# Recognition of bacterial cytochrome c by a minibinder

The target is a bacterial cytochrome c.

Target sequence: MASASGITWKNLLSLTLSVSVVAALIGNAPADDEAIFPMPSGKTYVNECGSCHTAYAPGLLPVRSWRKMLGQLDKHFGEDASLEEPQRLEILKNLELLAADADQANMRMHRINGAIAAAAVPQRVSETGYFKYMHDEVPAYIWKRKKIGTLANCIACHTRVNEGRYGEREVRIPQQ

Starting binder sequence: MPEINAELTKEDMRFFMDYADYLLENGDFDDKEASRATFREFAERLLAKAEQNDGEEFEEFKAFLRELLAQ

A model of the two together, with the target as the first chain:
């Protein structure tokens, strides 16, 4: 006989999944349509950090990840992405103000940081629990499309990422 | 004692319930114990934030968080 003493975690999960399925069936998807992240003012960050790939919004990683990354730019994923020291310090100051664990973090940044162990120092946005959750529905073959190529190429689908806009309404998935 | 200063909206509460379901069920934590500990601390901070608000929409969310934290 099933106990009536409370709702278990699995029962909450089933109810949540059922609601999501119903919303999909009626054509109303409960998505994060207004995923907006603060970006540094001016163009320095996007120009310097977006020359080879999308310049990630600072709120996608914690401060410790940015500090490590900017301290090792000469070995940035197999490339020498070194910056002049004044530019590096300017960028680092902005990243520290706008990172996922910054004092002014918005709720999205709290979600991101809350899924990263305190001792972890992710160097890729795709390593975070938030990224995995938000992209779990994307089949593996889509990531291999020529115009996408890597998990780091946010602008291939998120056309306004340089403005910090990651909302699903602005997603355009290249067909090839 | 650390507080979340950001606004907690209905959309945020709905998102978190689906998010917690995904992360805990799929084992999408590389260091399971450490990541679960961080996520539970986040849930505790959300509960403290939600307790600052009255209203029926917050009562469902508080109940969800208390159930999650009781495990």
């Amino acid at each position: 006989m099933a106990s009536a003493s409370g709702i278990t975690w699995k029962n909450l999960l089933s109810l949540t999944l059922s609601v999501s399925v119903v919303a999909a069936l009626i054509g109303n998807a409960p998505a994060d349509d207004e995923a907006i992240f603060p970006m540094p003012s001016g163009k320095t960050y996007v120009n310097e950090c977006g020359s080879c790939h999308t310049a990630y919004a600072p709120g996608l990683l914690p401060v410790r990840s940015w500090r490590k990354m900017l301290g090792q730019l000469d070995k940035h994923f197999g490339e020498d992405a070194s910056l002049e020291e004044p530019q590096r310090l300017e960028i680092l100051k902005n990243l520290e103000l706008l990172a996922a664990d910054a004092d002014q973090a918005n709720m999205r940044m709290h979600r991101i940081n809350g899924a990263i162990a305190a001792a972890a120092v992710p160097q890729r946005v795709s390593e975070t629990g938030y990224f995995k959750y938000m992209h779990d529905e994307v089949p593996a073959y889509i990531w291999k499309r020529k115009k996408i190529g890597t998990l780091a190429n946010c602008i291939a689908c998120h056309t306004r990422v340089n403005e910090g806009r990651y909302g699903e309404r602005e997603v355009r998935i290249p067909q090839q | 004692m650390p507080e979340i200063n950001a606004e907690l909206t209905k959309e945020d509460m709905r998102f978190f319930m689906d998010y917690a379901d995904y992360l805990l069920e799929n084992g999408d934590f590389d260091d399971k114990e450490a990541s679960r500990a961080t996520f539970r601390e986040f849930a505790e901070r959300l509960l403290a934030k939600a307790e600052q608000n009255d209203g029926e929409e917050f009562e469902e969310f508080k109940a969800f968080l208390r159930e999650l934290l009781a495990q």

All structures and binding effects described here are computed, not measured.

## Helices 1 and 3 against target Arg111 and its neighbours

The first mutant, Phe15Glu/Ala20Glu, alters binder helix 1. Phe15 rests against target Arg111, Tyr130, Tyr133 and Met134, while Ala20 makes no consistent contact. Computed binding goes down sharply, and no reliable bound arrangement emerges. Placing a carboxylate in a largely aromatic, nonpolar site is a likely cause, although Glu20 may contribute.

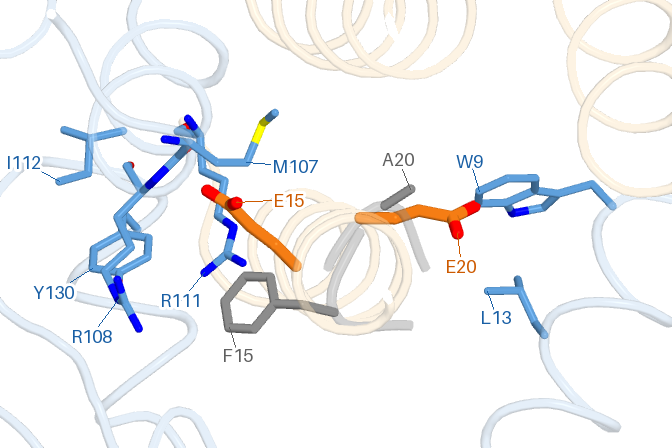
Phe15Glu/Ala20Glu is overlaid on the earlier pose near target Trp9, Leu13, Arg111 and Tyr130, with old side chains gray, new ones orange and target residues blue. In every panel, a dashed line is a polar contact in that particular model; the discussion ignores those that don't recur across predictions.

The starting design remains the current lead. In Glu11Asp/Arg45Phe, the original Glu11 has no regular partner, and Arg45, in helix 3, only grazes target His110. The pair is predicted to be damaging. Phe45 settles against His110, but the binder shifts, pulling its Ile4 off that histidine and its Ala6 off target Asn106 and Met107. The new ring may compete with the binder's N-terminal loop.

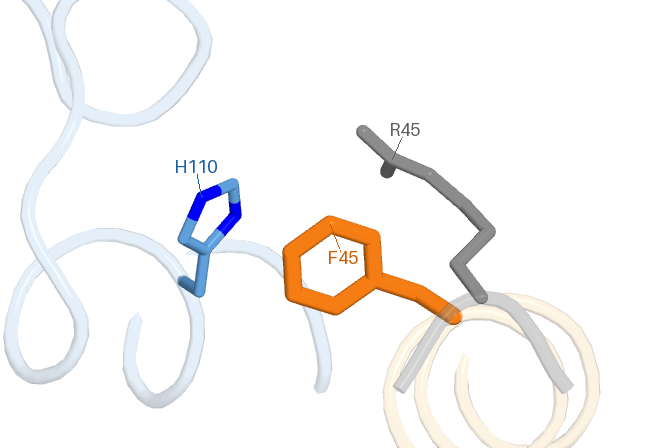
Arg45Phe is shown beside target His110.

Tyr22Arg/Leu68Met replaces a helix 1 tyrosine that lies against target Lys132, Tyr133 and Asp136 and hydrogen-bonds to the aspartate, plus an unengaged leucine in helix 4. The predicted effect is strongly deleterious. Arg22 still touches Tyr133 and forms salt bridges with target Asp136 and Glu137. The binder moves, however, and despite gains elsewhere its Asp28 loses a salt bridge to Lys132, while its Thr38 and Phe39 lose contacts with target Gly114. Ion pairs apparently cannot replace the ring's fit.

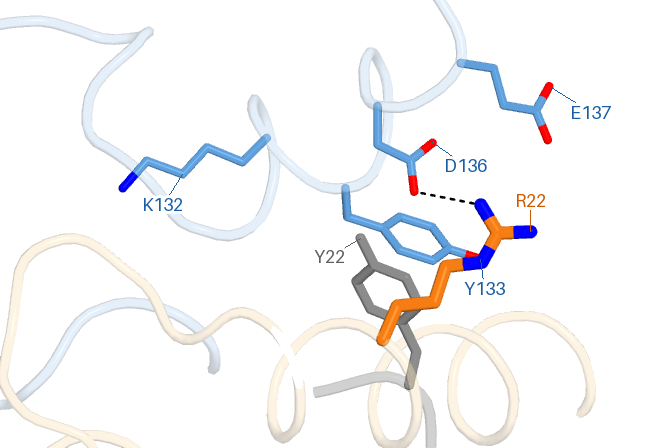
Tyr22Arg appears with target Lys132, Tyr133, Asp136 and Glu137.

Phe15Arg/Phe42Ala changes two residues that meet target Arg111; Phe42, in helix 3, also covers target His110 and Gly114. Computed binding drops steeply, leaving no dependable model of the complex. Charge repulsion from Arg111 and lost aromatic surface are both plausible causes.

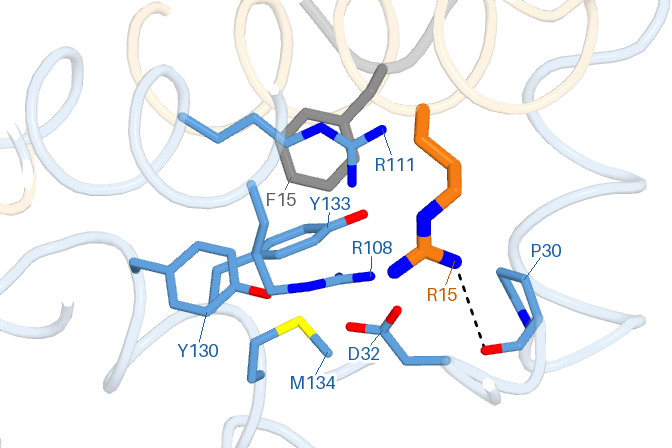
Phe15Arg is drawn among target Arg108, Arg111, Tyr130, Tyr133 and Met134.

Thr38Ser/Phe39Trp lies in helix 3. Thr38 touches target Gly114 and Ile116 and hydrogen-bonds to the Ala118 backbone, while Phe39 shares a main-chain hydrogen bond with Gly114. This mutant is predicted to be deleterious. Ser38 bonds instead to the Gly114 and Ile116 backbones, Trp39 leans on target Ala115, and the repositioned binder loses its Asp28 salt bridge. Either size change could disturb the fit along this stretch.

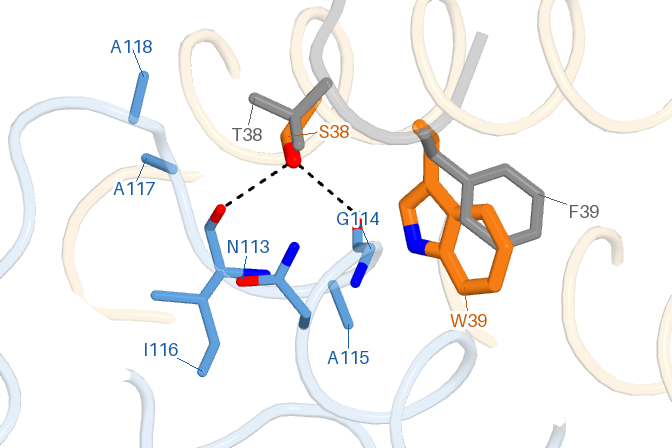
Thr38Ser/Phe39Trp is shown along target Asn113 to Ala118.

Asp12His/Leu23Phe returns to helix 1, where Asp12 touches target Met107 and forms a salt bridge with target Arg111, and Leu23 meets target Gly129. It is predicted to be severely damaging, and the binder cannot be placed with confidence. Losing the arginine's charge partner may be responsible, as may crowding near Gly129.

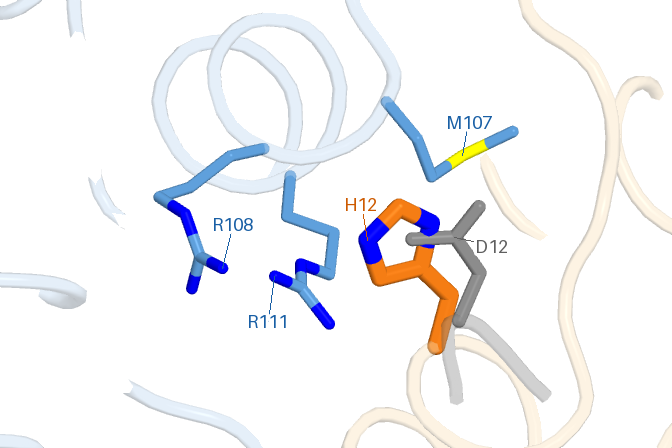
Asp12His appears beside target Met107, Arg108 and Arg111.

Arg45Tyr/Leu46Trp puts aromatic rings where Arg45 brushes target His110 and Leu46 rests on target Met107. Computed binding falls far below that of the current lead. With no trustworthy pose to inspect, excess bulk on this face of helix 3 is only a tentative explanation.

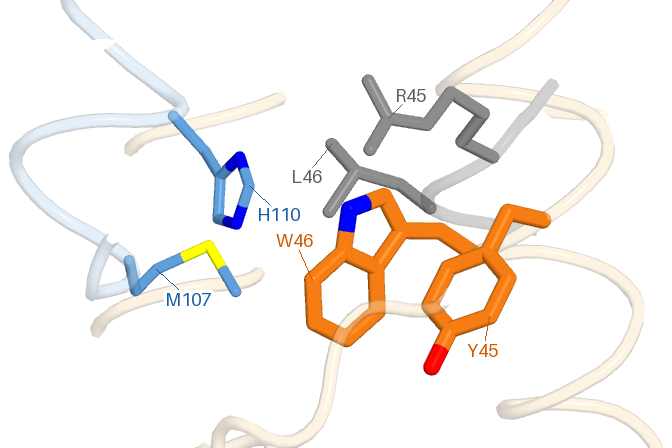
Arg45Tyr/Leu46Trp is drawn with target Met107 and His110.

## The binder's tyrosines and helix 2

Tyr19His/Tyr22Arg replaces both helix 1 tyrosines. Tyr19 nestles against target Arg111, Tyr130 and Tyr133 and hydrogen-bonds to the Arg111 backbone; Tyr22 spans target Lys132, Tyr133 and Asp136. The combination is predicted to be highly deleterious. Both new side chains reach only Tyr133, His19 with a hydrogen bond, and binder Phe15 slips off that ring as the pose changes. Reduced aromatic packing probably matters, but Arg22 already features in a strongly damaging mutant, so the histidine's share is unclear.

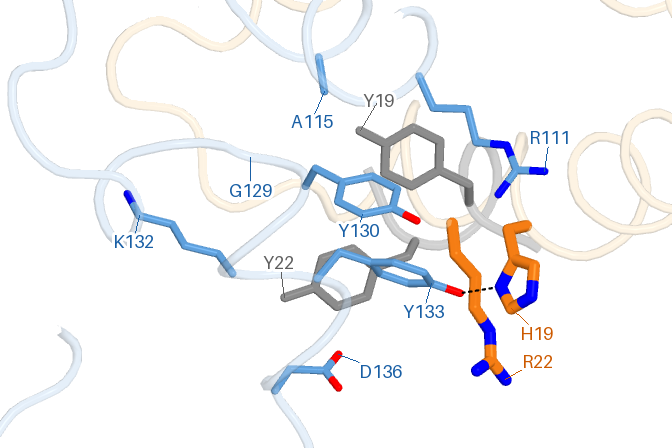
Tyr19His/Tyr22Arg is shown with target Arg111, Tyr130, Lys132, Tyr133 and Asp136.

Tyr19Phe/Asp28Asn removes the hydroxyl that bonds to target Arg111 and the helix 2 charge that pairs with target Lys132. It is predicted to be tolerated, with essentially no change, and is not retained. Phe19 keeps the tyrosine's packing partners and adds target Ala115 and Gly129, while Asn28 scarcely reaches Lys132. The ring seems more important than either polar interaction, though its added packing may offset their loss.

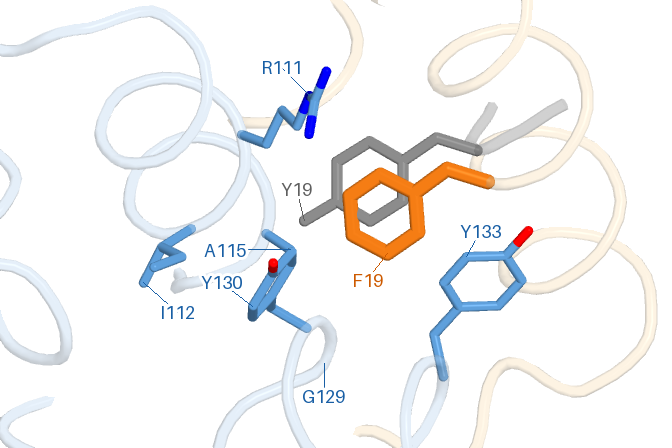
Tyr19Phe sits among target Arg111, Ala115, Gly129, Tyr130 and Tyr133.

Asp21Arg/Asp30Phe exchanges aspartates in helices 1 and 2, neither in persistent contact with the target. Computed binding goes up, and this mutant becomes the current lead. The new residues also lack steady partners, but the pose shifts. Binder Pro2 reaches target Asp101, and binder Tyr22 hydrogen-bonds to the target Lys132 backbone, while the binder's Ala6 contacts and Asp28 salt bridge disappear. Direct contacts do not explain the gain; reduced negative charge or altered seating might.

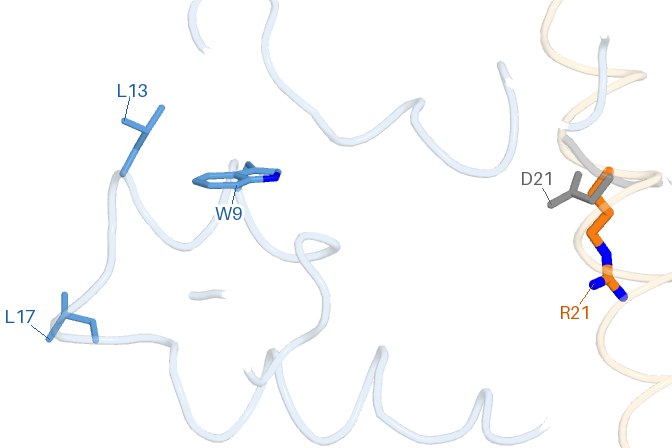
Asp21Arg is shown with target Trp9, Leu13 and Leu17.

## The N-terminal loop and the aromatic centre

In Ala6Val/Ser35Asn, the loop residue Ala6 now lacks a stable contact, and Ser35 of helix 3 skims target Ala117. The mutant is predicted to be advantageous and takes over as the current lead. Val6 packs against target Met107, whereas Asn35 remains marginal. The binder moves, bringing its Leu24 onto target Trp9 and Leu13 and its Thr38 onto Ala117. Valine's larger nonpolar surface plausibly suits methionine, although neither substitution is tested alone.

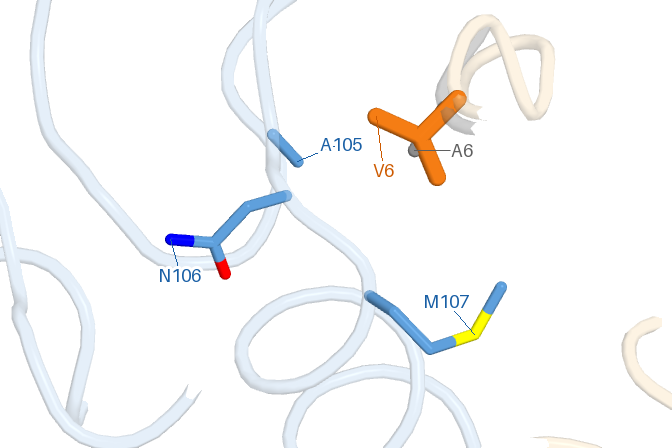
Ala6Val appears near target Ala105, Asn106 and Met107, with the old binder overlaid on the new pose.

Ala20Ser/Phe42Leu changes an alanine without a regular partner and the ring covering target His110, Arg111 and Gly114. Computed binding goes down. Ser20 stays unengaged, and Leu42 keeps His110 and Gly114 but misses Arg111. Elsewhere, binder Leu8 gains target Met107 and binder Leu68 leaves target Trp9. Leucine may be too small to span the site.

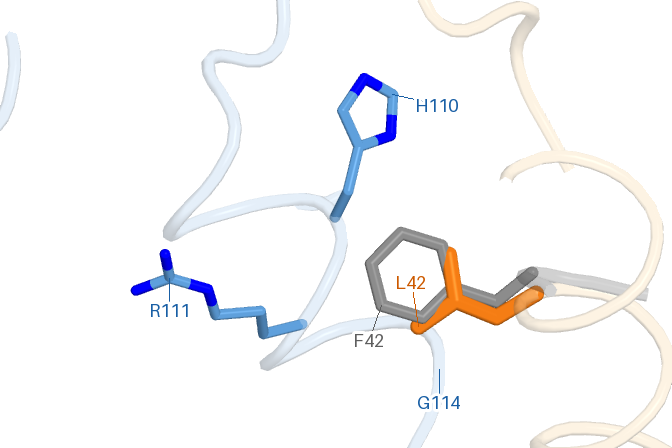
Phe42Leu is drawn against target His110, Arg111 and Gly114.

Tyr22Glu/Arg36Glu replaces the tyrosine engaging target Lys132, Tyr133 and Asp136, along with a helix 3 arginine lacking steady contacts. A damaging effect is predicted. Glu36 finds no partner, and Glu22 touches Tyr133 but brings its negative charge close to Asp136. Although other contacts form, binder Tyr19 loses its hold on target Arg111 and Tyr130. Repulsion and the missing ring probably unsettle the neighbouring packing.

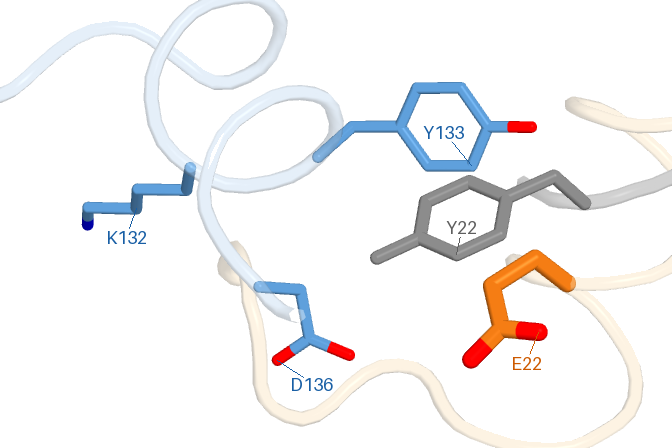
Tyr22Glu appears with target Lys132, Tyr133 and Asp136.

## The rim and the two faces of helix 1

Gly27Leu/Ala34Gly alters a helix 2 glycine with no lasting contact and a helix 3 alanine that just reaches target Ala117. It is predicted to be neutral, so the current lead stands. Leu27 gains packing on target Lys132, and Gly34 still grazes Ala117. Losses at target Thr8, Leu13 and Ala117 by other binder residues may cancel the gain.

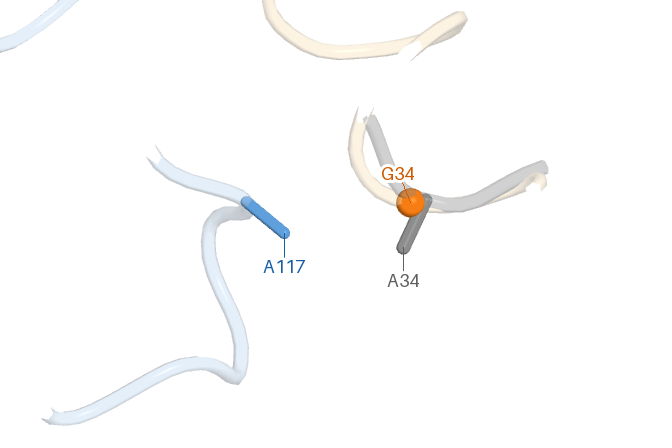
Ala34Gly is shown beside target Ala117.

Tyr19Val/Arg21Trp replaces the ring against target Arg111, Tyr130 and Tyr133, and an arginine that rests on target Leu13 in the current lead. Computed binding goes down greatly, with no credible bound pose. Valine probably cannot fill the space that tyrosine or phenylalanine occupies, though the bulky Trp21 may also interfere.

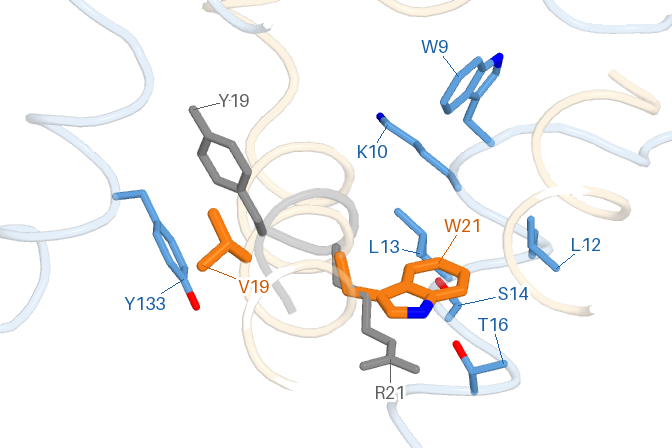
Tyr19Val/Arg21Trp is overlaid on the earlier pose near target Trp9, Leu13, Thr16 and Tyr133.

## The interface as a whole

The design with the best predicted binding carries Ala6Val/Asp21Arg/Asp30Phe/Ser35Asn.

Its sequence is: MPEINVELTKEDMRFFMDYARYLLENGDFFDKEANRATFREFAERLLAKAEQNDGEEFEEFKAFLRELLAQ

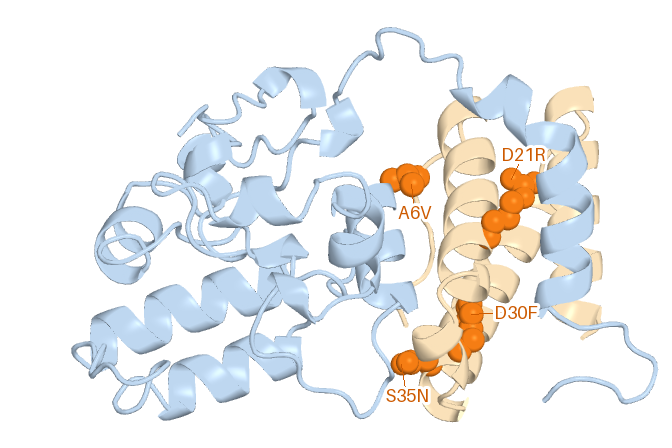
The final complex shows the target in pale blue and the binder in pale orange, with side chains that differ from the start as orange spheres.

The predictions favor an aromatic centre of binder Phe15, Tyr19 (or phenylalanine), Tyr22 and Phe42, covering the target surface around Arg111, Tyr130 and Tyr133. They also favor keeping an acidic binder residue 12 opposite Arg111, and the binder's Thr38 and Phe39 near target Gly114. Medium-sized nonpolar side chains suit the margins, with binder Val6 and Leu46 on target Met107 and binder Leu24 on target Trp9 and Leu13. The binder's Arg21 and Phe30 are favored as a pair, for uncertain reasons.

Because all substitutions come in pairs, rules for single positions remain inferences. The predictions argue against charged residues at binder positions 15 and 22, smaller side chains in place of the six-membered rings at 19 and 42, and bulky aromatics at 45 and 46. New salt bridges appear to be a poor trade for well-seated aromatic packing.